# Nanobody design against a ribonuclease P protein

The starting design was a 116-residue nanobody (VHH), modelled against the ribonuclease P protein component from Phycisphaerae, possibly a single domain of it. Every structure and binding effect described here was predicted by computation, not measured.

Target sequence: MLFSRKARLTSKDDFARMFSEGTRKKSGPLLVYRRENELDRARLGLSVPKRVGNAVVRNLIKRRCREAFRALQHDLPGLDIMVTVRFHSPLPMESYKKLIVDGISK

Starting nanobody: QVQLQESGGGLVQAGGSLRLSCVASGRIADFIDMVWFRQAPGKERKFVAAIFDDMPVYAESVKGRFTISRDNAKNTVHLQMNSLKPEDTAVYYCHSVDADTFGEYWGKGTQVTVSS

Co-folded model of the target and the binder:
């Protein structure tokens, strides 16, 4: 399933607002940034650095995080969410779902 | 352990320029981000500029006047500050997050004073 452009957080202005107004929380191998947006939908930005693994590993992590977000987005308020990861073995989609929920909680 | 050290602050007249540097004791490529914050007297620390995943981003108040850049060979991040205003007067802090531990590091700060 393609990850919608409307669900992506990629604008420089959105990242700047994240650093100005947002919060950041560790959640296992994730670092999760969140900021309330003025939309009626959540958006996801995702960074999986090259140091995490080869392209196969990184694309697997990206796919599972996007699937986790898609499963969550109907239950989320208007949040901009940015996720980056440190080195780790890829987890099941359900684990990323739980980690993202933890990372955006107060 | 990682240490961050700022330099390049000072007194400058409005309209002038300064170049801040932040030198890291570890490799900068091992950090998730490198962020400049500033704190004016009696106010909270505010975001100025960052390099996140090789992308420079700026607070609206400095966009077009400040430029952030990275020199991996020297383990240094720079903040070029042009067209300085009295409102830019603050202690400027370098901040980063370690890519392996997610540990947070702050420099000790460098004073920038812009006279009218």
């Amino acid at each position: 399933m393609l990850f919608s452009r409307k669900a992506r957080l990629t604008s420089k202005d959105d990242f700047a607002r994240m650093f100005s107004e947002g919060t950041r929380k560790k959640s296992g191998p994730l670092l999760v940034y969140r900021r309330e947006n003025e939309l009626d939908r959540a958006r996801l930005g995702l960074s999986v650095p090259k140091r995490v693994g080869n392209a196969v590993v990184r694309n697997l992590i990206k796919r599972r995080c996007r699937e986790a977000f898609r499963a969550l987005q109907h239950d989320l308020p208007g949040l901009d969410i940015m996720v980056t990861v440190r080195f780790h073995s890829p987890l099941p989609m359900e684990s990323y779902k739980k980690l993202i929920v933890d990372g955006i909680s107060k | 352990q990682v240490q961050l050290q700022e330099s390049g602050g000072g007194l400058v007249q409005a309209g002038g320029s300064l170049r801040l540097s932040c030198v890291a004791s570890g490799r900068i490529a091992d950090f998730i981000d490198m962020v400049w914050f500033r704190q004016a007297p009696g106010k909270e620390r505010k975001f100025v500029a960052a390099i996140f995943d090789d992308m420079p981003v700026y607070a609206e108040s400095v966009k077009g006047r400040f430029t952030i850049s990275r020199d991996n060979a020297k383990n240094t991040v720079h903040l070029q500050m042009n067209s300085l205003k009295p409102e830019d007067t603050a202690v400027y802090y370098c901040h980063s997050v370690d890519a392996d531990t997610f540990g947070e590091y702050w420099g000790k700060g460098t004073q920038v004073t812009v006279s009218s």

Numbering is sequential along each chain, with no antibody scheme applied. The binder's Val35, Phe47, Ala50, Phe52, Met55 and Val57 covered the target helix bearing Lys12, Phe15, Ala16 and Phe19. In CDR3, Phe102 lay against target Lys26, Pro29, Leu30, Leu31, Val85 and Arg86. Binder Asp33 and Glu104 formed salt bridges with target Arg24, and binder Lys63 with target Asp13.

Each step was made from, and compared with, the best design so far. Substitutions were carried forward only where stated.

## Step 1: A29L, D30R, F102I

A29L and D30R in CDR1, with F102I in CDR3, made the modelled interaction much weaker. Both CDR1 positions remained peripheral. Ile102 only grazed target Lys26, giving up the broad contact that the phenyl ring had made, which was the likeliest cost.

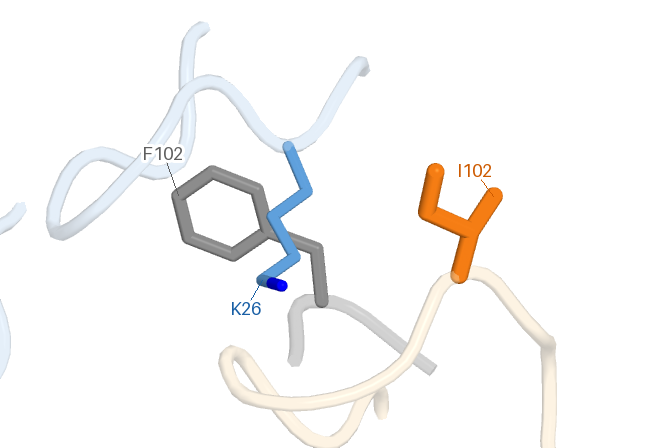
F102I near target Lys26, with the old binder overlaid on the new pose; close-ups show old side chains in gray, new ones in orange and target residues in blue. Throughout, dashed lines are the polar contacts of just the one model drawn; a bond that most other predictions lack is treated as absent in the text.

## Step 2: V57W, V97Y, F102L

V57W in CDR2, with V97Y and F102L in CDR3, was expected to hurt badly. The model could not place this binder reliably. Crowding by the larger rings or loss of the binder's Phe102 could have been responsible, but there were no dependable contacts to check.

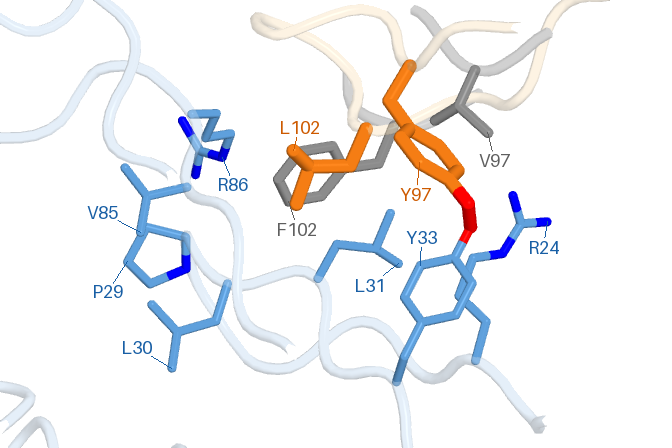
F102L and V97Y with target Arg24, Pro29, Leu31 and Arg86.

## Step 3: D30N, F52S, D100E

With D30N, F52S and D100E, one in each CDR, the design was less likely to bind, by the model. Positions 30 and 100 stayed marginal. Binder Phe52 had rested on target Phe19 and Met82, whereas serine made no consistent contact, probably leaving that hydrophobic surface uncovered.

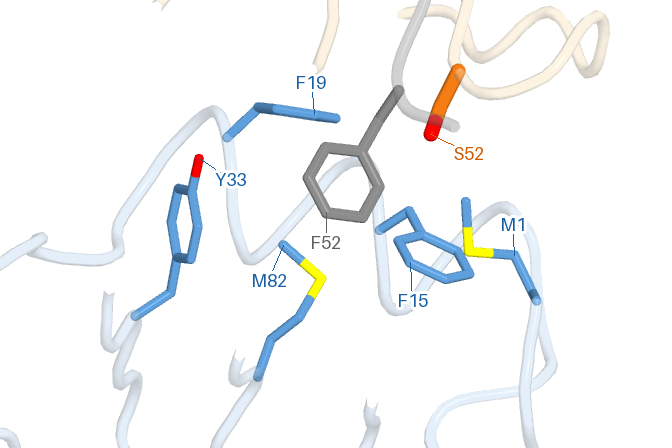
F52S with target Phe15, Phe19, Tyr33 and Met82.

## Step 4: D33E, H95L

D33E in CDR1 and H95L in CDR3 left the modelled interaction about the same. Glu33 kept the bonds to target Arg24 and Tyr33 and also reached Phe19. Leu95 gave up histidine's hydrogen bond to target Arg24, so that bond was apparently dispensable or compensated.

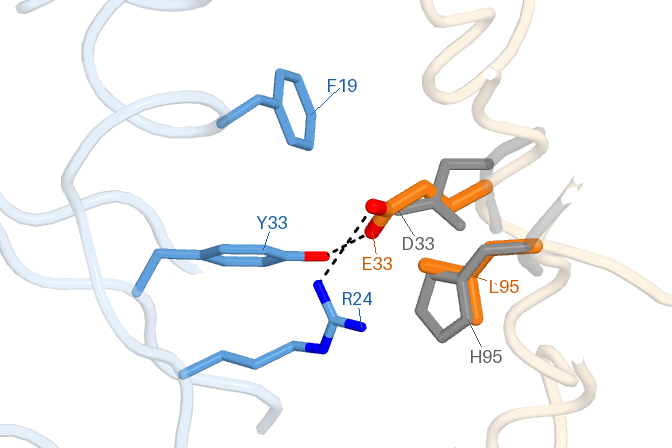
D33E and H95L with target Phe19, Arg24 and Tyr33.

## Step 5: D33Q, V97D, F102N

The modelled interaction got weaker with D33Q, V97D and F102N. Neutral Gln33 kept a hydrogen bond to target Tyr33 but lost the Arg24 salt bridge, while Asp97 gained bridges to Arg24 and Lys26. Asn102 retained only a backbone hydrogen bond to target Lys26. The new charge pairs seemingly could not repay the losses.

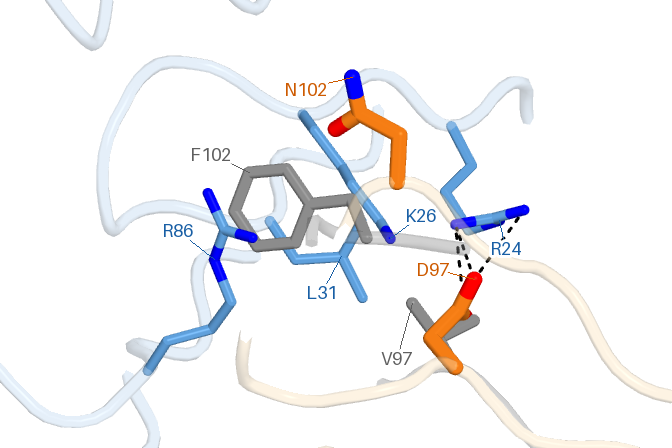
F102N and V97D with target Arg24, Lys26, Leu31 and Arg86, the old binder overlaid on the new pose.

## Step 6: D33S, F52Y

D33S and F52Y were expected to help, and both were carried forward. Ser33 traded aspartate's bonds to target Arg24 and Tyr33 for contact with Phe19. Tyr52 still covered target Phe19 and Met82 and added Tyr33. A small, neutral residue may have suited this aromatic patch better than a carboxylate, though neither substitution was tested alone.

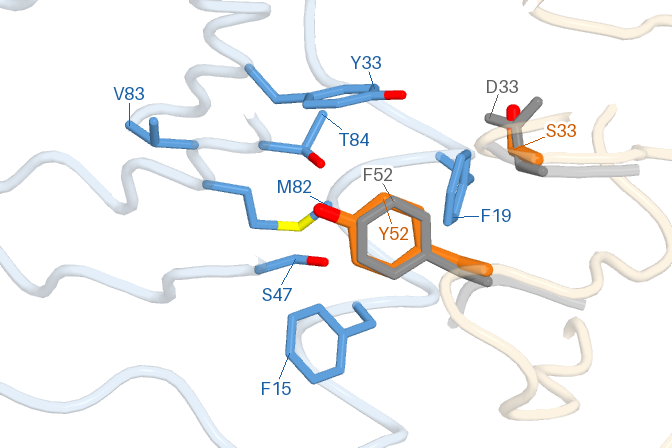
F52Y and D33S with target Phe19, Tyr33 and Met82.

## Step 7: S33D, A99N, E104D

Combining S33D with A99N and E104D in CDR3 made binding much less likely, by the model. Asp33 regained the hydrogen bond to target Tyr33 without the Arg24 salt bridge. Asn99 met target Arg86, and the shorter Asp104 still paired with Arg24. Binder His95 lost its bond to target Arg24, and Phe102 its contact with Val85, suggesting that CDR3 sat less well.

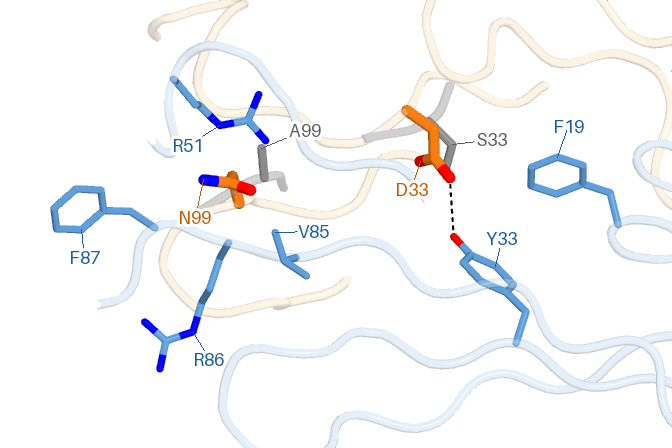
A99N and S33D with target Phe19, Tyr33, Arg51 and Arg86.

## Step 8: Y52F, A99G

Y52F and A99G had little net effect on predicted binding. Phe52 kept tyrosine's contacts and added target Ser47, while Gly99 made a backbone hydrogen bond to target Arg51. Unless the effects cancelled, the ring at position 52 mattered more than its hydroxyl.

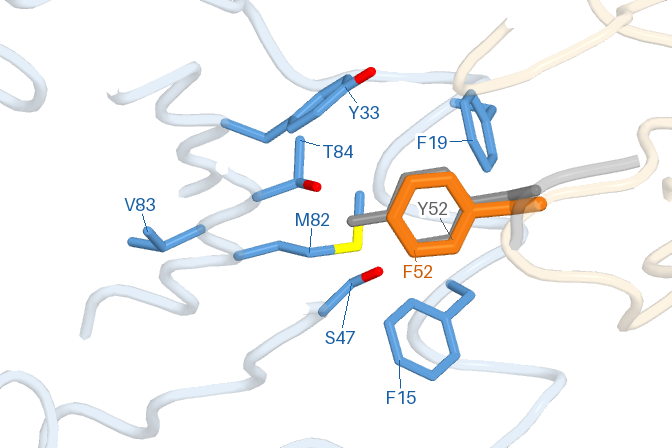
Y52F with target Phe19, Tyr33, Ser47 and Met82.

## Step 9: S33V, E104W

S33V and E104W weakened the modelled interaction. Val33 touched target Phe19 as serine had, but binder Val35 lost that contact and Tyr52 left target Tyr33. Trp104 lay against target Arg24 and Lys26 in place of the Arg24 salt bridge, plausibly a poor exchange on a positively charged surface.

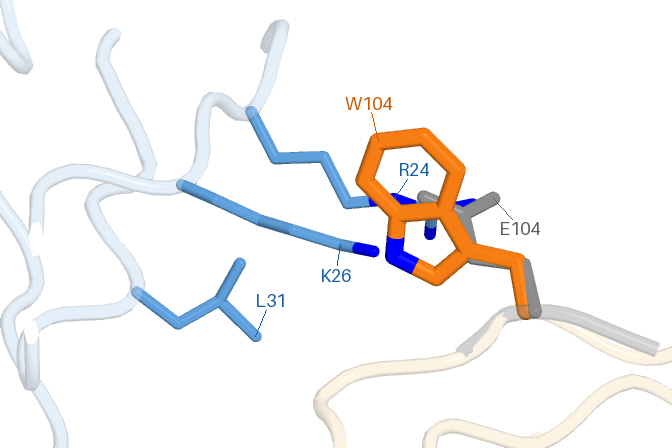
E104W with target Arg24, Lys26 and Leu31.

## Step 10: Y52T, V57F

The CDR2 pair Y52T and V57F was expected to hurt considerably. Phe57 reached target Lys12, Phe15 and Phe19, where valine had touched Ala16. Thr52, however, only brushed target Phe19 and Ser47, and binder Asp53 lost its hydrogen bond to Ser47. A ring at position 57 apparently could not stand in for one at 52.

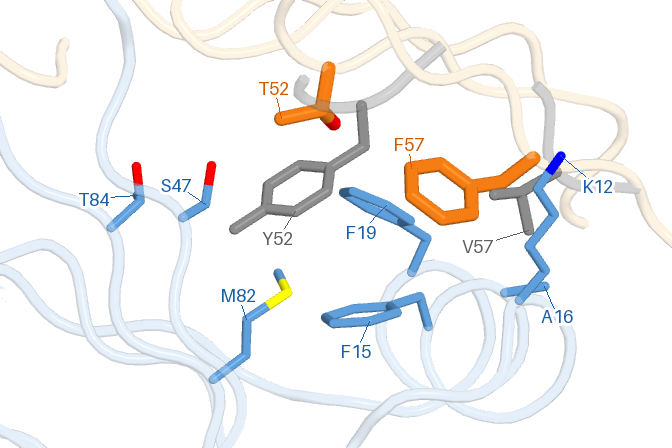
V57F and Y52T with target Lys12, Phe15, Phe19 and Met82.

## Step 11: Y52V, V97K

By the model, Y52V with V97K was far less likely to bind. No trustworthy pose emerged, so any explanation was tentative. Valine removed the ring covering target Phe19 and Met82, and lysine put positive charge at a position that had been near target Arg24.

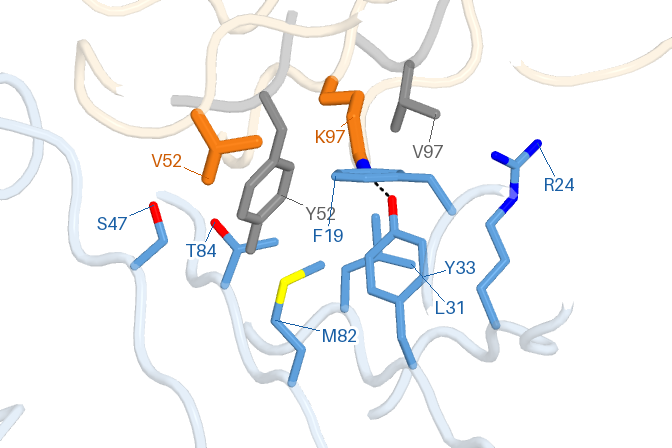
Y52V and V97K with target Phe19, Arg24, Leu31 and Met82.

## Step 12: A50S, F102L

A50S in CDR2 and F102L left the modelled interaction far weaker, with the binder's placement uncertain. Serine added polarity where alanine had met target Phe19. Leucine was hydrophobic but lacked phenylalanine's flat face, and F102L had also been part of the poorly placed design in step 2.

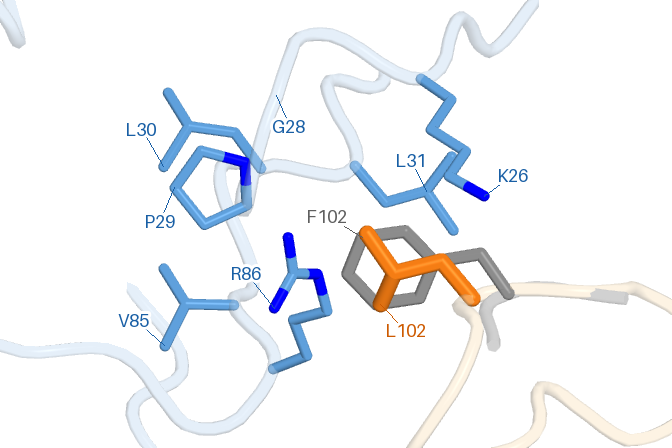
F102L with target Lys26, Pro29, Leu31 and Arg86.

## Step 13: S33R, D53P

A large drop in predicted binding followed S33R and D53P. Arg33 still touched target Phe19 but brought a like charge near Arg24, and binder Val35 lost its Phe19 contact. In CDR2, Pro53 could not keep aspartate's hydrogen bond to target Ser47. Both repulsion and the missing bond may have contributed.

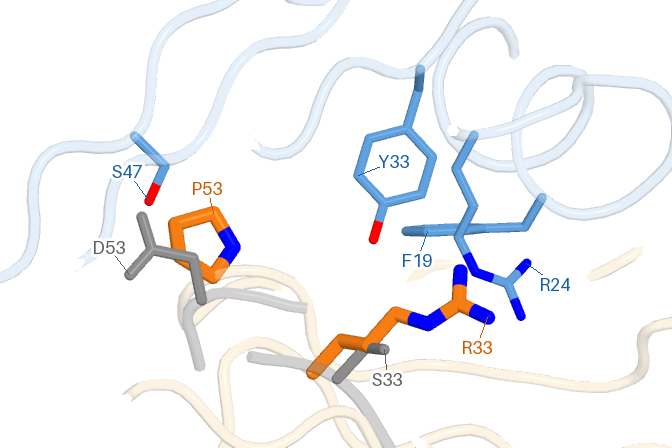
S33R and D53P with target Phe19, Arg24 and Ser47.

## Step 14: M55S, D100W, F102Y

M55S, D100W and F102Y were together expected to hurt severely, and the model found no convincing arrangement. The substitutions removed the binder methionine lying on target Lys12 and Phe15, and the aspartate by then paired with target Arg51. Tyrosine preserved the ring at position 102, but its own effect could not be separated.

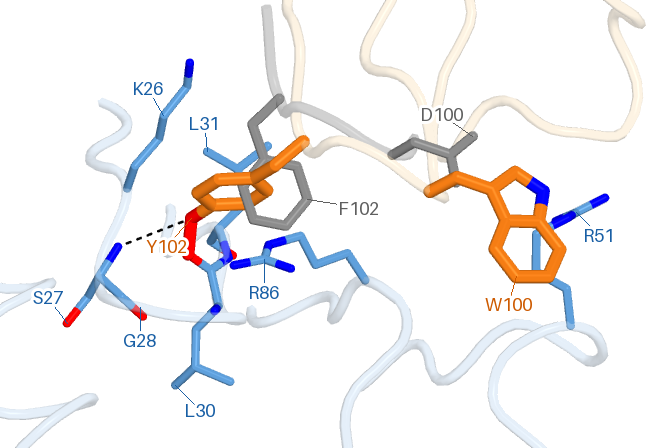
F102Y and D100W with target Lys26, Leu31, Arg51 and Arg86.

## Step 15: T101P, F102V

The modelled interaction got much weaker with T101P and F102V in CDR3. Pro101 lost threonine's light touch on the target. Val102 met only target Arg86, and was probably too short to span the surface that phenylalanine had covered.

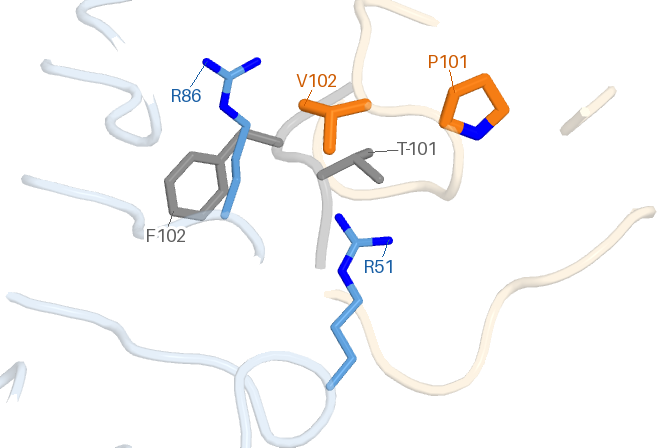
F102V and T101P with target Arg51 and Arg86, the old binder overlaid on the new pose.

## Step 16: Y52I, Y58S

Y52I and Y58S, both in CDR2, sharply lowered the predicted likelihood of binding. Ile52 kept target Phe19 and Met82 but lost Tyr33, and position 58 only skimmed target Ala16 before and after. These modest contact changes did not explain so large a drop.

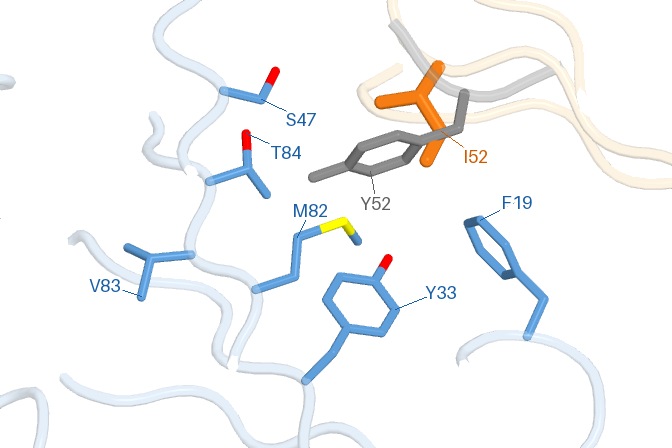
Y52I with target Phe19, Tyr33 and Met82.

## Step 17: D54G, P56N, G103D

With D54G and P56N in CDR2 and G103D in CDR3, the modelled interaction got stronger, and all three were kept. Asp103 formed a salt bridge with target Lys26, which glycine had scarcely touched, and binder Thr101 gained a backbone hydrogen bond to target Arg86. Positions 54 and 56 made little or no contact but may have altered loop shape, as binder Tyr52 exchanged target Tyr33 for Phe15.

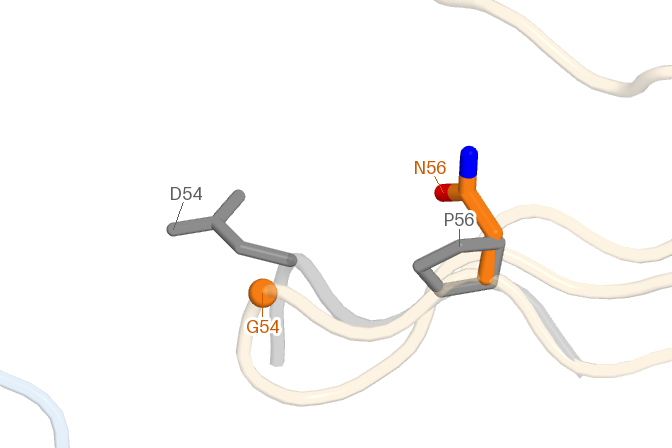
P56N and D54G, with no target residue close enough to be drawn.

## Step 18: I32A, V57L

I32A in CDR1 and V57L made the design more likely to bind, by the model, and both were retained. Leu57 extended valine's contact with target Ala16 to Lys12, Phe15 and Phe19, plausibly filling the helix face better. Ala32 largely withdrew from target Thr84, which binder Phe102 now reached.

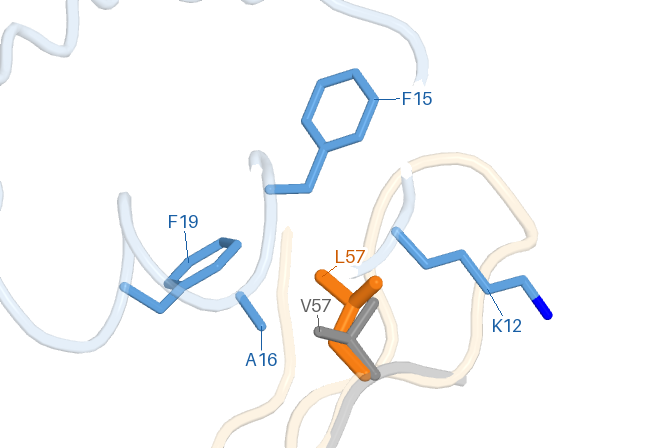
V57L with target Lys12, Phe15, Ala16 and Phe19.

## Step 19: D30W, Y52W

D30W and Y52W were expected neither to help nor to hurt appreciably. Trp52 matched tyrosine's contacts with target Phe15, Phe19, Ser47 and Met82, and its hydrogen bond to Thr84, suggesting room for a larger ring. Trp30 stayed against target Arg51 but lacked the salt bridge that Asp30 had by then formed.

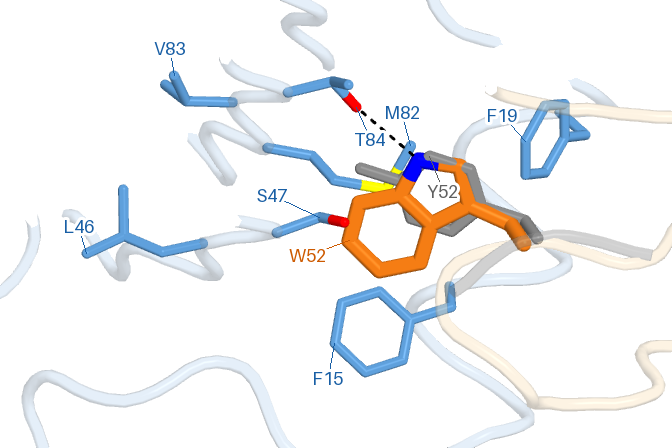
Y52W with target Phe15, Phe19, Ser47, Met82 and Thr84.

## The final design

The best design overall came from step 18 and carried I32A, D33S, F52Y, D54G, P56N, V57L and G103D. Its modelled interaction was much stronger than the starting design's, and its interface was predicted with confidence.

Final nanobody: QVQLQESGGGLVQAGGSLRLSCVASGRIADFASMVWFRQAPGKERKFVAAIYDGMNLYAESVKGRFTISRDNAKNTVHLQMNSLKPEDTAVYYCHSVDADTFDEYWGKGTQVTVSS

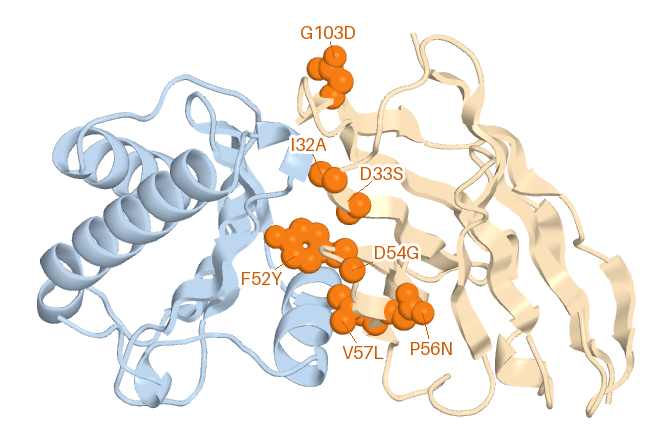
The final complex, with the target pale blue, the binder pale orange and side chains that differ from the start shown as orange spheres.

## What this target wants from a binder

The predictions favored two aromatic anchors, although every substitution was tested alongside others. At binder position 52, phenylalanine, tyrosine or tryptophan suited the patch around target Phe19 and Met82. At position 102, phenylalanine spanned the surface around target Pro29, Leu31 and Val85, and every design that replaced it fared worse, including one with tyrosine.

Along the target helix, the favored design used hydrophobic side chains: Val35, Phe47, Ala50, Met55 and Leu57, with a small, neutral Ser33 beside them. Acidic residues met the target's positive charges, with binder Asp103 at Lys26, Glu104 at Arg24, and Asp30 and Asp100 at Arg51, though the Asp30 bridge appeared dispensable.

The predictions argued against non-aromatic residues at either anchor and against positive charge near target Arg24. New salt bridges or extra bulk elsewhere did not make up for a lost anchor ring in any design that tried them.